The target is a DUF1433 domain-containing protein from the Bacillus cereus group, and the binder is a nanobody. The site is an awkward one: strands lined with small serines and threonines, a scattering of acidic side chains, and only a few greasy patches. A binder must find nonpolar contact where little is offered, satisfy many polar groups, and keep negative charge away from the acids. Every structure and every binding effect described here is computed; none has been measured.

Target sequence: MTIIIIFFIGWCKNENNKEEEIINKAKEETIQYFKKTEGIDVTITDHEFGPKDFQTISISGYVTNDKTKEFTASVQYANNYHIGSISTTKNLELKN

Starting binder, the first template: QVQLVESGGGLVQAGGSLRLSCAASGYTGNIYETGWFRQAPGKEREGVAAMNPAGDNPLYADSVKGRFTISRDKGKNTVYLQMDSLKPEDTATYYCAARLYIRYGRFTYQWGQGTQVTVSS

This is the structural model for those sequences.
Amino acid sequence: MTIIIIFFIGWCKNENNKEEEIINKAKEETIQYFKKTEGIDVTITDHEFGPKDFQTISISGYVTNDKTKEFTASVQYANNYHIGSISTTKNLELKN
Amino acid sequence: QVQLVESGGGLVQAGGSLRLSCAASGYTGNIYETGWFRQAPGKEREGVAAMNPAGDNPLYADSVKGRFTISRDKGKNTVYLQMDSLKPEDTATYYCAARLYIRYGRFTYQWGQGTQVTVSS
């Protein structure tokens, strides 16, 4: 009985740490993507996990020093954090 | 507000194929992704496939990868799910869903009514 409870507690803690790791890595990859690909510094404002079966997280933010230029990037965290798609406001044009 | 209507469900033998359609009407300008979900009795609803309005970078659940294909017809605002090599485990109610962008990185879902897919062994 006690051993089973200990295993469940460790399992729950491991899952929470995994989610925080995914969030932080996805934010870092999004920032690096905009820096490397578009030459833009961005500020992250929010995240939202997609349906778990798709293994994606949406990372939202704006161009640093211009909050009117917003984006949301879909990050495939089970596919090397590949940026799958990006939605932007009309005043934010992406070359790529 | 977008409205979604699914069609194409039915009864099929294992190994067979079905093609589901999801027709969208109304306002579609805030659709971030359109996709398919399924739910069998007594189970949680699960994602099956999704794609963005441009039709690139489709997403699939591991359980259907290589067997199901999501596609779209831009002219008719219709998203399709081609389901091949069907298994009894694919039996479920299939729902079309649109992930709608609200603001500040928040989304909501608009759902179709569902279409039944039954795969017999």

In this template, binder Y32 (CDR1) lies against target T72, S74 and S87, and its side chain hydrogen-bonds to the backbone of S74. In CDR2, A50 and L59 cover target F54, with L59 also reaching T56 and Q76. In CDR3, R99 forms a salt bridge with target E48. The framework adds F37 against P51 and a backbone hydrogen bond from G47 to D53.

## Trial 1: Y101->H + Y104->M

Both mutations sit in CDR3. Y101 makes only slight contact with target E70 and T72, and Y104 grazes D46. When Y101->H + Y104->M is modeled, the complex with the target is stabilized, and the mutant becomes the template. M104 now nestles among E70, F71, T72, S87 and T88, while H101 hydrogen-bonds to S87. The salt bridge from R99 to E48 is lost, so the new contacts probably outweigh it; methionine's nonpolar surface suits F71.

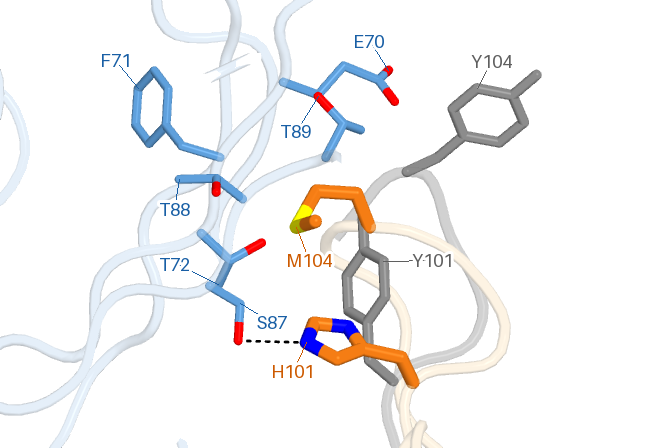
Y101->H and Y104->M near target E70, F71, T72, S87, T88 and T89, with the old side chains gray, the new ones orange and the target residues blue. Throughout, dashed lines are the polar contacts of just the one model drawn; the discussion ignores those that don't recur across predictions.

## Trial 2: N52->V + R106->P

N52, in CDR2, touches target S85 and hydrogen-bonds to it. R106, in CDR3, forms a salt bridge with D46. Predicted binding of the mutant is far worse than that of the template, which stays in place. The model places neither new side chain reliably. A likely reason is that valine cannot replace the hydrogen bond, nor proline the positive charge, though the two losses are not separated.

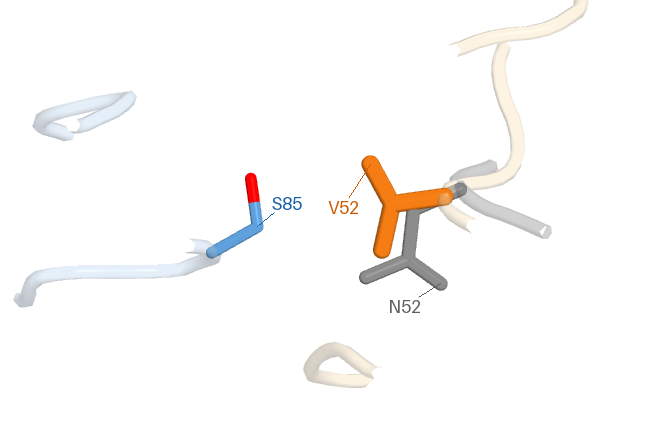
N52->V beside target S85.

## Trial 3: N57->Y + R103->T

N57, in CDR2, hydrogen-bonds to target H82 and rests on G84. R103, in CDR3, has no lasting target contact. When both mutations are applied, contact with the target should strengthen, and the mutant becomes the template. Y57 spreads over Q76, G84 and S85 and hydrogen-bonds to Q76. The larger aromatic side chain plausibly helps by covering more surface. T103 is as detached as the arginine was, so its share is unknown.

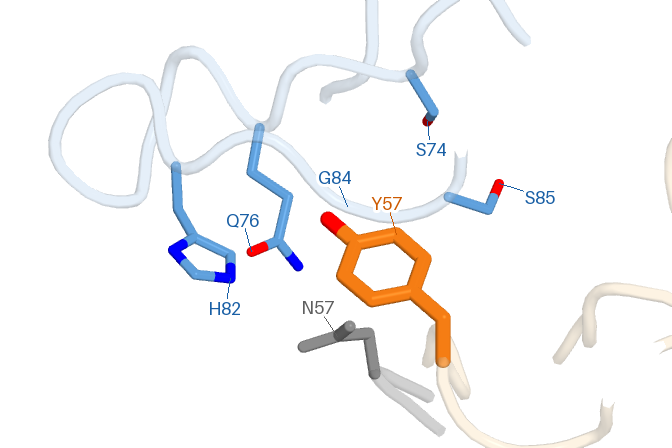
N57->Y near target S74, Q76, H82, G84 and S85.

## Trial 4: L100->V + H101->R

These CDR3 neighbors differ: L100 has no steady target contact, whereas H101 hydrogen-bonds to S87. For the L100->V + H101->R mutant, predicted affinity falls relative to the template, which is kept. R101 only brushes S87. Elsewhere M104 leaves T88, G105 loses its backbone hydrogen bond to T72, and F107 loses its contact with S58, although R99 gains a hydrogen bond to S58. The longer, charged arginine seems a poorer partner for small S87 than histidine.

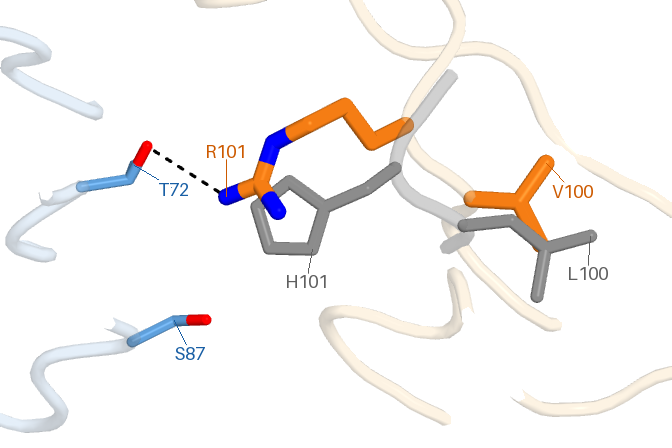
H101->R and L100->V near target T72 and S87.

## Trial 5: N52->G + Y109->Q

N52 again lies against target S85, and Y109, late in CDR3, slightly touches P51. Once both mutations are made, the modeled interaction with the target is severely undermined, and the template stands. G52 retains only a trace of contact with S85, and Q109 has no steady contact. R99 gains a hydrogen bond to S58, evidently not enough to compensate. Glycine has no side chain to offer S85, which may be part of the cause.

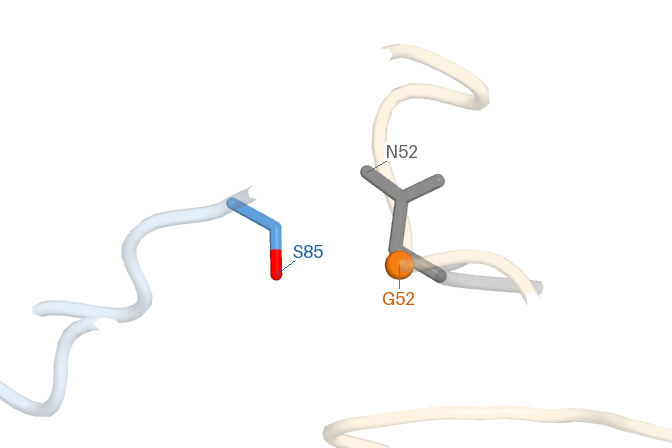
N52->G beside target S85.

## Trial 6: Y57->H + L59->F + M104->D

Y57 covers Q76, G84 and S85 and hydrogen-bonds to Q76. L59 sits on F54, T56 and Q76, and M104 fills the area around E70, F71, T72, S87 and T88. Computed for the triple mutant: much weaker binding to the target, so the template is unchanged. None of the three new side chains settles into a trustworthy position. Aspartate probably hurts at 104, since it swaps nonpolar surface for negative charge near E70, but the other mutations may contribute.

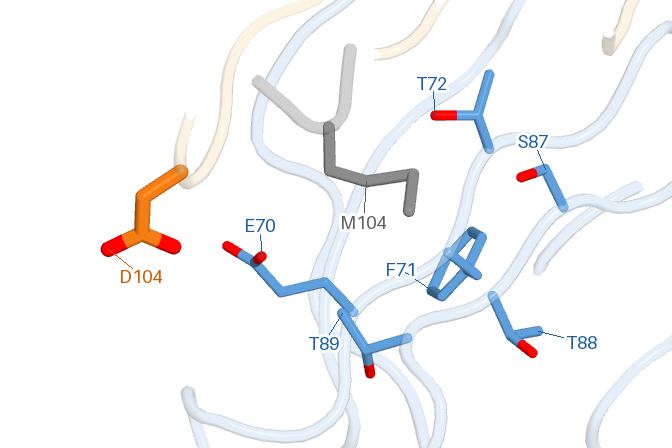
M104->D near target E70, F71, T72, S87, T88 and T89.

## Trial 7: Y57->I + G105->D

Y57 makes the contacts just described, and G105, in CDR3, gives a backbone hydrogen bond to target T72. When Y57->I + G105->D is modeled, the complex with the target is destabilized, and the template remains. I57 shifts to H82, giving up Q76, G84 and S85. D105 lies close to D46, where two negative charges should repel each other. M104 gains a backbone hydrogen bond to T72 and contact with T89, which does not rescue the mutant.

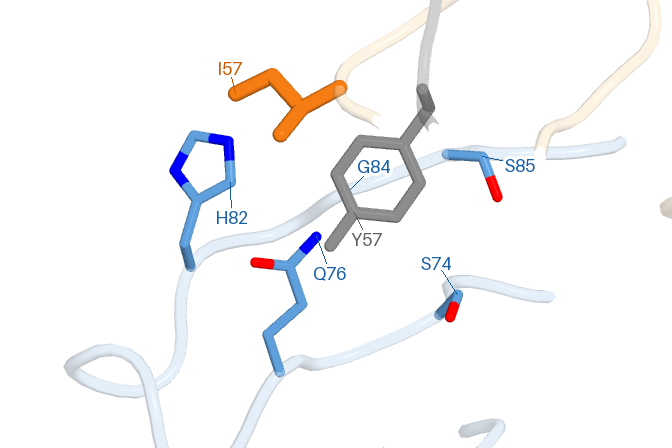
Y57->I near target S74, Q76, H82, G84 and S85.

## Trial 8: Y57->K + L59->M + F107->I

Y57 and L59 hold their CDR2 contacts on target Q76, G84, S85, F54 and T56, while F107, in CDR3, rests on S58. Predicted binding of the mutant is far worse than that of the template, which is retained. The replacements have no dependable placement, so the contacts cannot say which of the three mutations does the damage.

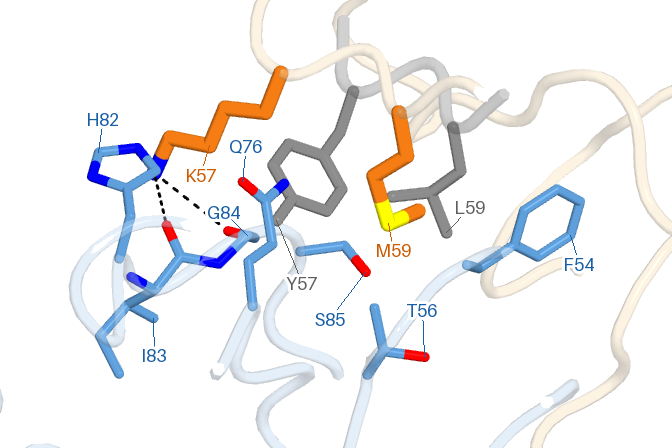
Y57->K and L59->M near target F54, T56, Q76, H82, I83, G84 and S85.

## Trial 9: M104->R + F107->Q

M104 still fills the area around E70, F71, T72, S87 and T88, and F107 touches S58. When both mutations are applied, contact with the target should weaken greatly, and the template holds. Q107 does well on its own terms, with a backbone hydrogen bond to E48 and a hydrogen bond to S58. R104, however, finds no steady partner, and Y32 loses its hydrogen bond to the backbone of S74. Losing methionine's nonpolar contact is the likelier cause.

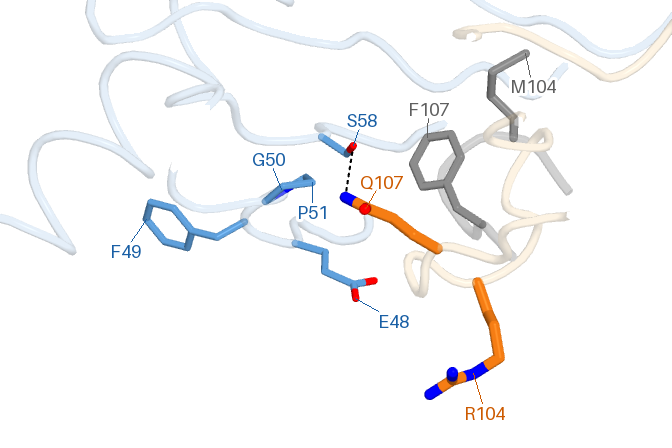
M104->R and F107->Q, with target E48, F49, G50, P51 and S58 drawn.

## Trial 10: Y32->F + Y57->S + F107->L

Y32 touches T72 and S87 and hydrogen-bonds to the backbone of S74. Y57 covers Q76, G84 and S85, and F107 rests on S58. For this triple mutant, predicted affinity for the target rises relative to the template, and it takes over as the template. F32 keeps its aromatic contact with T72, S74 and S87 without the hydrogen bond. S57 hydrogen-bonds to the backbone of G84, L107 gives a backbone hydrogen bond to E48, and M104 gains one to T72. The benefit cannot be assigned to any single mutation.

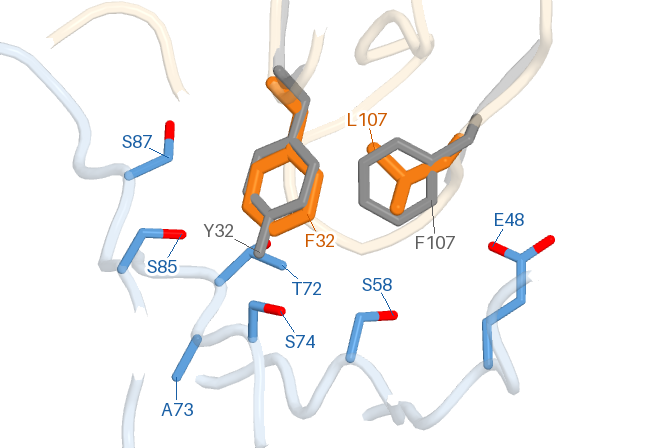
Y32->F and F107->L near target E48, S58, T72, A73, S74, S85 and S87.

## Trial 11: F32->V + E33->G

Both mutations are in CDR1. F32 lies against T72, S74 and S87, and its neighbor E33 grazes S74. Once both are made, the modeled interaction with the target is severely undermined, and the template stays. Neither V32 nor G33 is placed with confidence. Valine is smaller and lacks the aromatic ring, which may leave T72, S74 and S87 poorly covered.

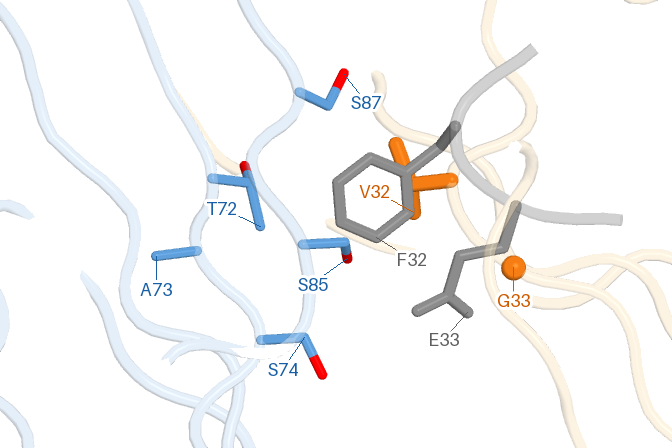
F32->V and E33->G near target T72, A73, S74, S85 and S87.

## Trial 12: E33->I + S57->E + L59->I

E33 grazes target S74, S57 hydrogen-bonds to the backbone of G84, and L59 covers F54, T56 and Q76. Computed for the triple mutant: much weaker binding to the target, leaving the template as it was. With no reliable position for any new side chain, the cause stays open.

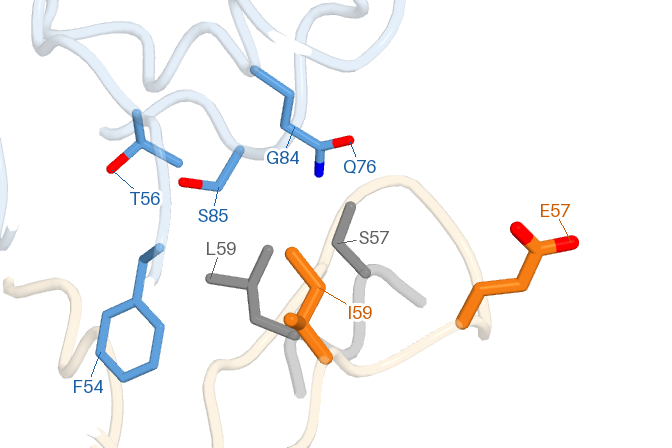
L59->I and S57->E near target F54, T56, Q76, G84 and S85.

## Trial 13: S57->Y + P58->T + G105->A

S57 holds the backbone of G84, P58 has no steady target contact, and G105 lightly touches D46, S60 and T72. When the three mutations are modeled, the complex with the target is stabilized, and the mutant becomes the template. Y57 now hydrogen-bonds to S74 and covers S74, Q76, G84 and S85. T58 skims Q76, and A105 rests against D46. Tyrosine's wider surface is a plausible contributor, though the mutations are not tested apart.

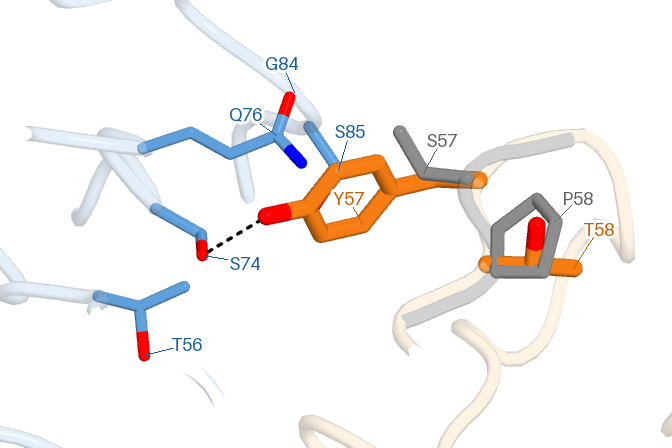
S57->Y and P58->T near target T56, S74, Q76, G84 and S85.

## Trial 14: Y57->F + R99->F + L107->V

Y57 makes its broad contact and its hydrogen bond to S74. R99 lightly touches E48, F49, G50 and S58, and L107 brushes E48 and S58. Predicted binding of the mutant is far worse than that of the template, which is kept. The new side chains are not confidently placed. Phenylalanine lacks both tyrosine's hydroxyl at 57 and arginine's positive charge at 99; either loss could matter.

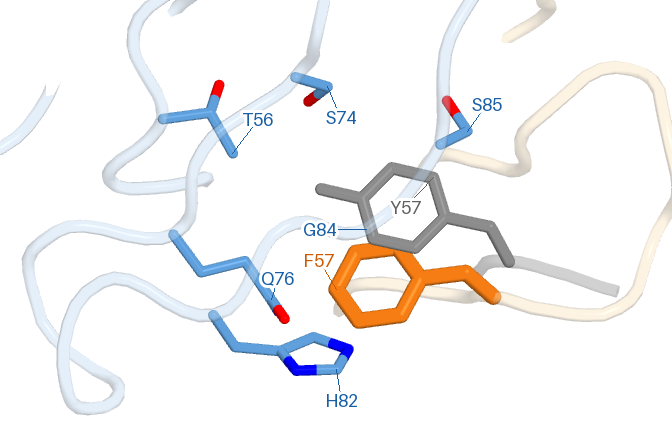
Y57->F near target T56, S74, Q76, H82, G84 and S85.

## Trial 15: F32->R + Y57->V

F32 covers T72, S74 and S87, while Y57 covers S74, Q76, G84 and S85. When both mutations are applied, contact with the target should weaken greatly, and the template remains. No dependable position emerges for R32 or V57. The mutant gives up two aromatic side chains at once, a likely but unseparated cause.

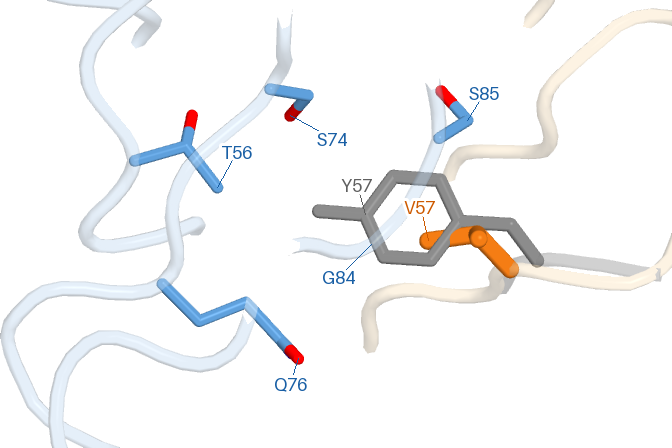
Y57->V near target T56, S74, Q76, G84 and S85.

## Trial 16: Y57->S + L59->Q + R99->I

Y57 and L59 hold their CDR2 contacts, and R99 skims E48, F49, G50 and S58. For this mutant, predicted affinity falls far below that of the template. S57 keeps only G84, Q59 loses Q76 but stays on F54 and T56, and I99 has no steady contact. E33 gains a hydrogen bond to S85, while M104 leaves S87 and T89. Serine at 57 also appears in the improved mutant of trial 10, so it need not be the culprit; polar glutamine against F54 is one suspect.

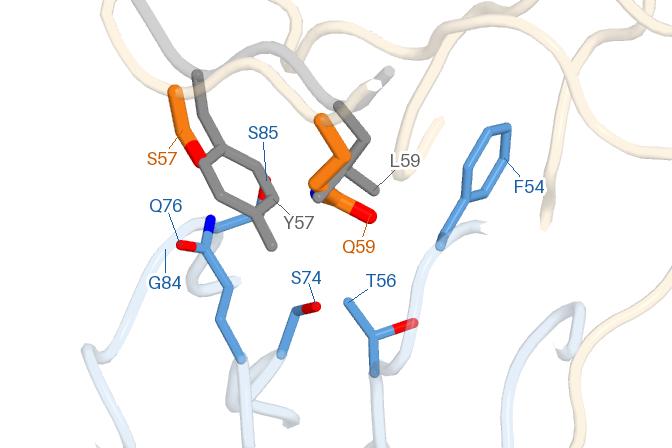
Y57->S and L59->Q near target F54, T56, S74, Q76, G84 and S85.

## What this target wants from a binder

The best design overall is the mutant from trial 13, predicted to bind far better than the starting binder.

Final binder: QVQLVESGGGLVQAGGSLRLSCAASGYTGNIFETGWFRQAPGKEREGVAAMNPAGDYTLYADSVKGRFTISRDKGKNTVYLQMDSLKPEDTATYYCAARLHITMARLTYQWGQGTQVTVSS

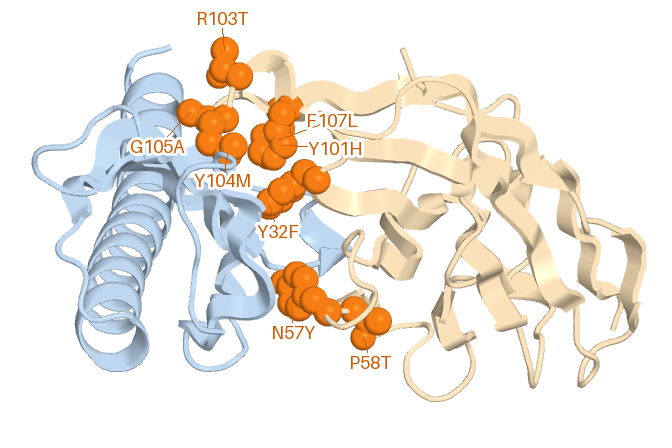
The whole final complex, with the target pale blue, the binder pale orange and the side chains that differ from the start shown as orange spheres.

The predictions favor a flexible nonpolar side chain at binder 104, where methionine meets target E70, F71, S87, T88 and T89; mutants with aspartate or arginine there fare far worse. At 32 they favor an aromatic ring over T72, S74 and S87, with valine and arginine appearing only in failing combinations. Position 59 favors leucine against F54, T56 and Q76: every mutant that replaces it loses heavily, always alongside other mutations.

Position 57 is subtler. Tyrosine arrives with two improvements, yet serine arrives with another, so a broad aromatic is favored but not strictly required. Asparagine at 52, beside S85, and histidine at 101, bonded to S87, also look worth keeping, as does arginine at 99 near E48, though none of these is tested alone. At 105, a small neutral residue is favored.

Above all, avoid adding negative charge near D46 and E70, and be wary of trading nonpolar contact at 59 or 104 for polar or charged groups.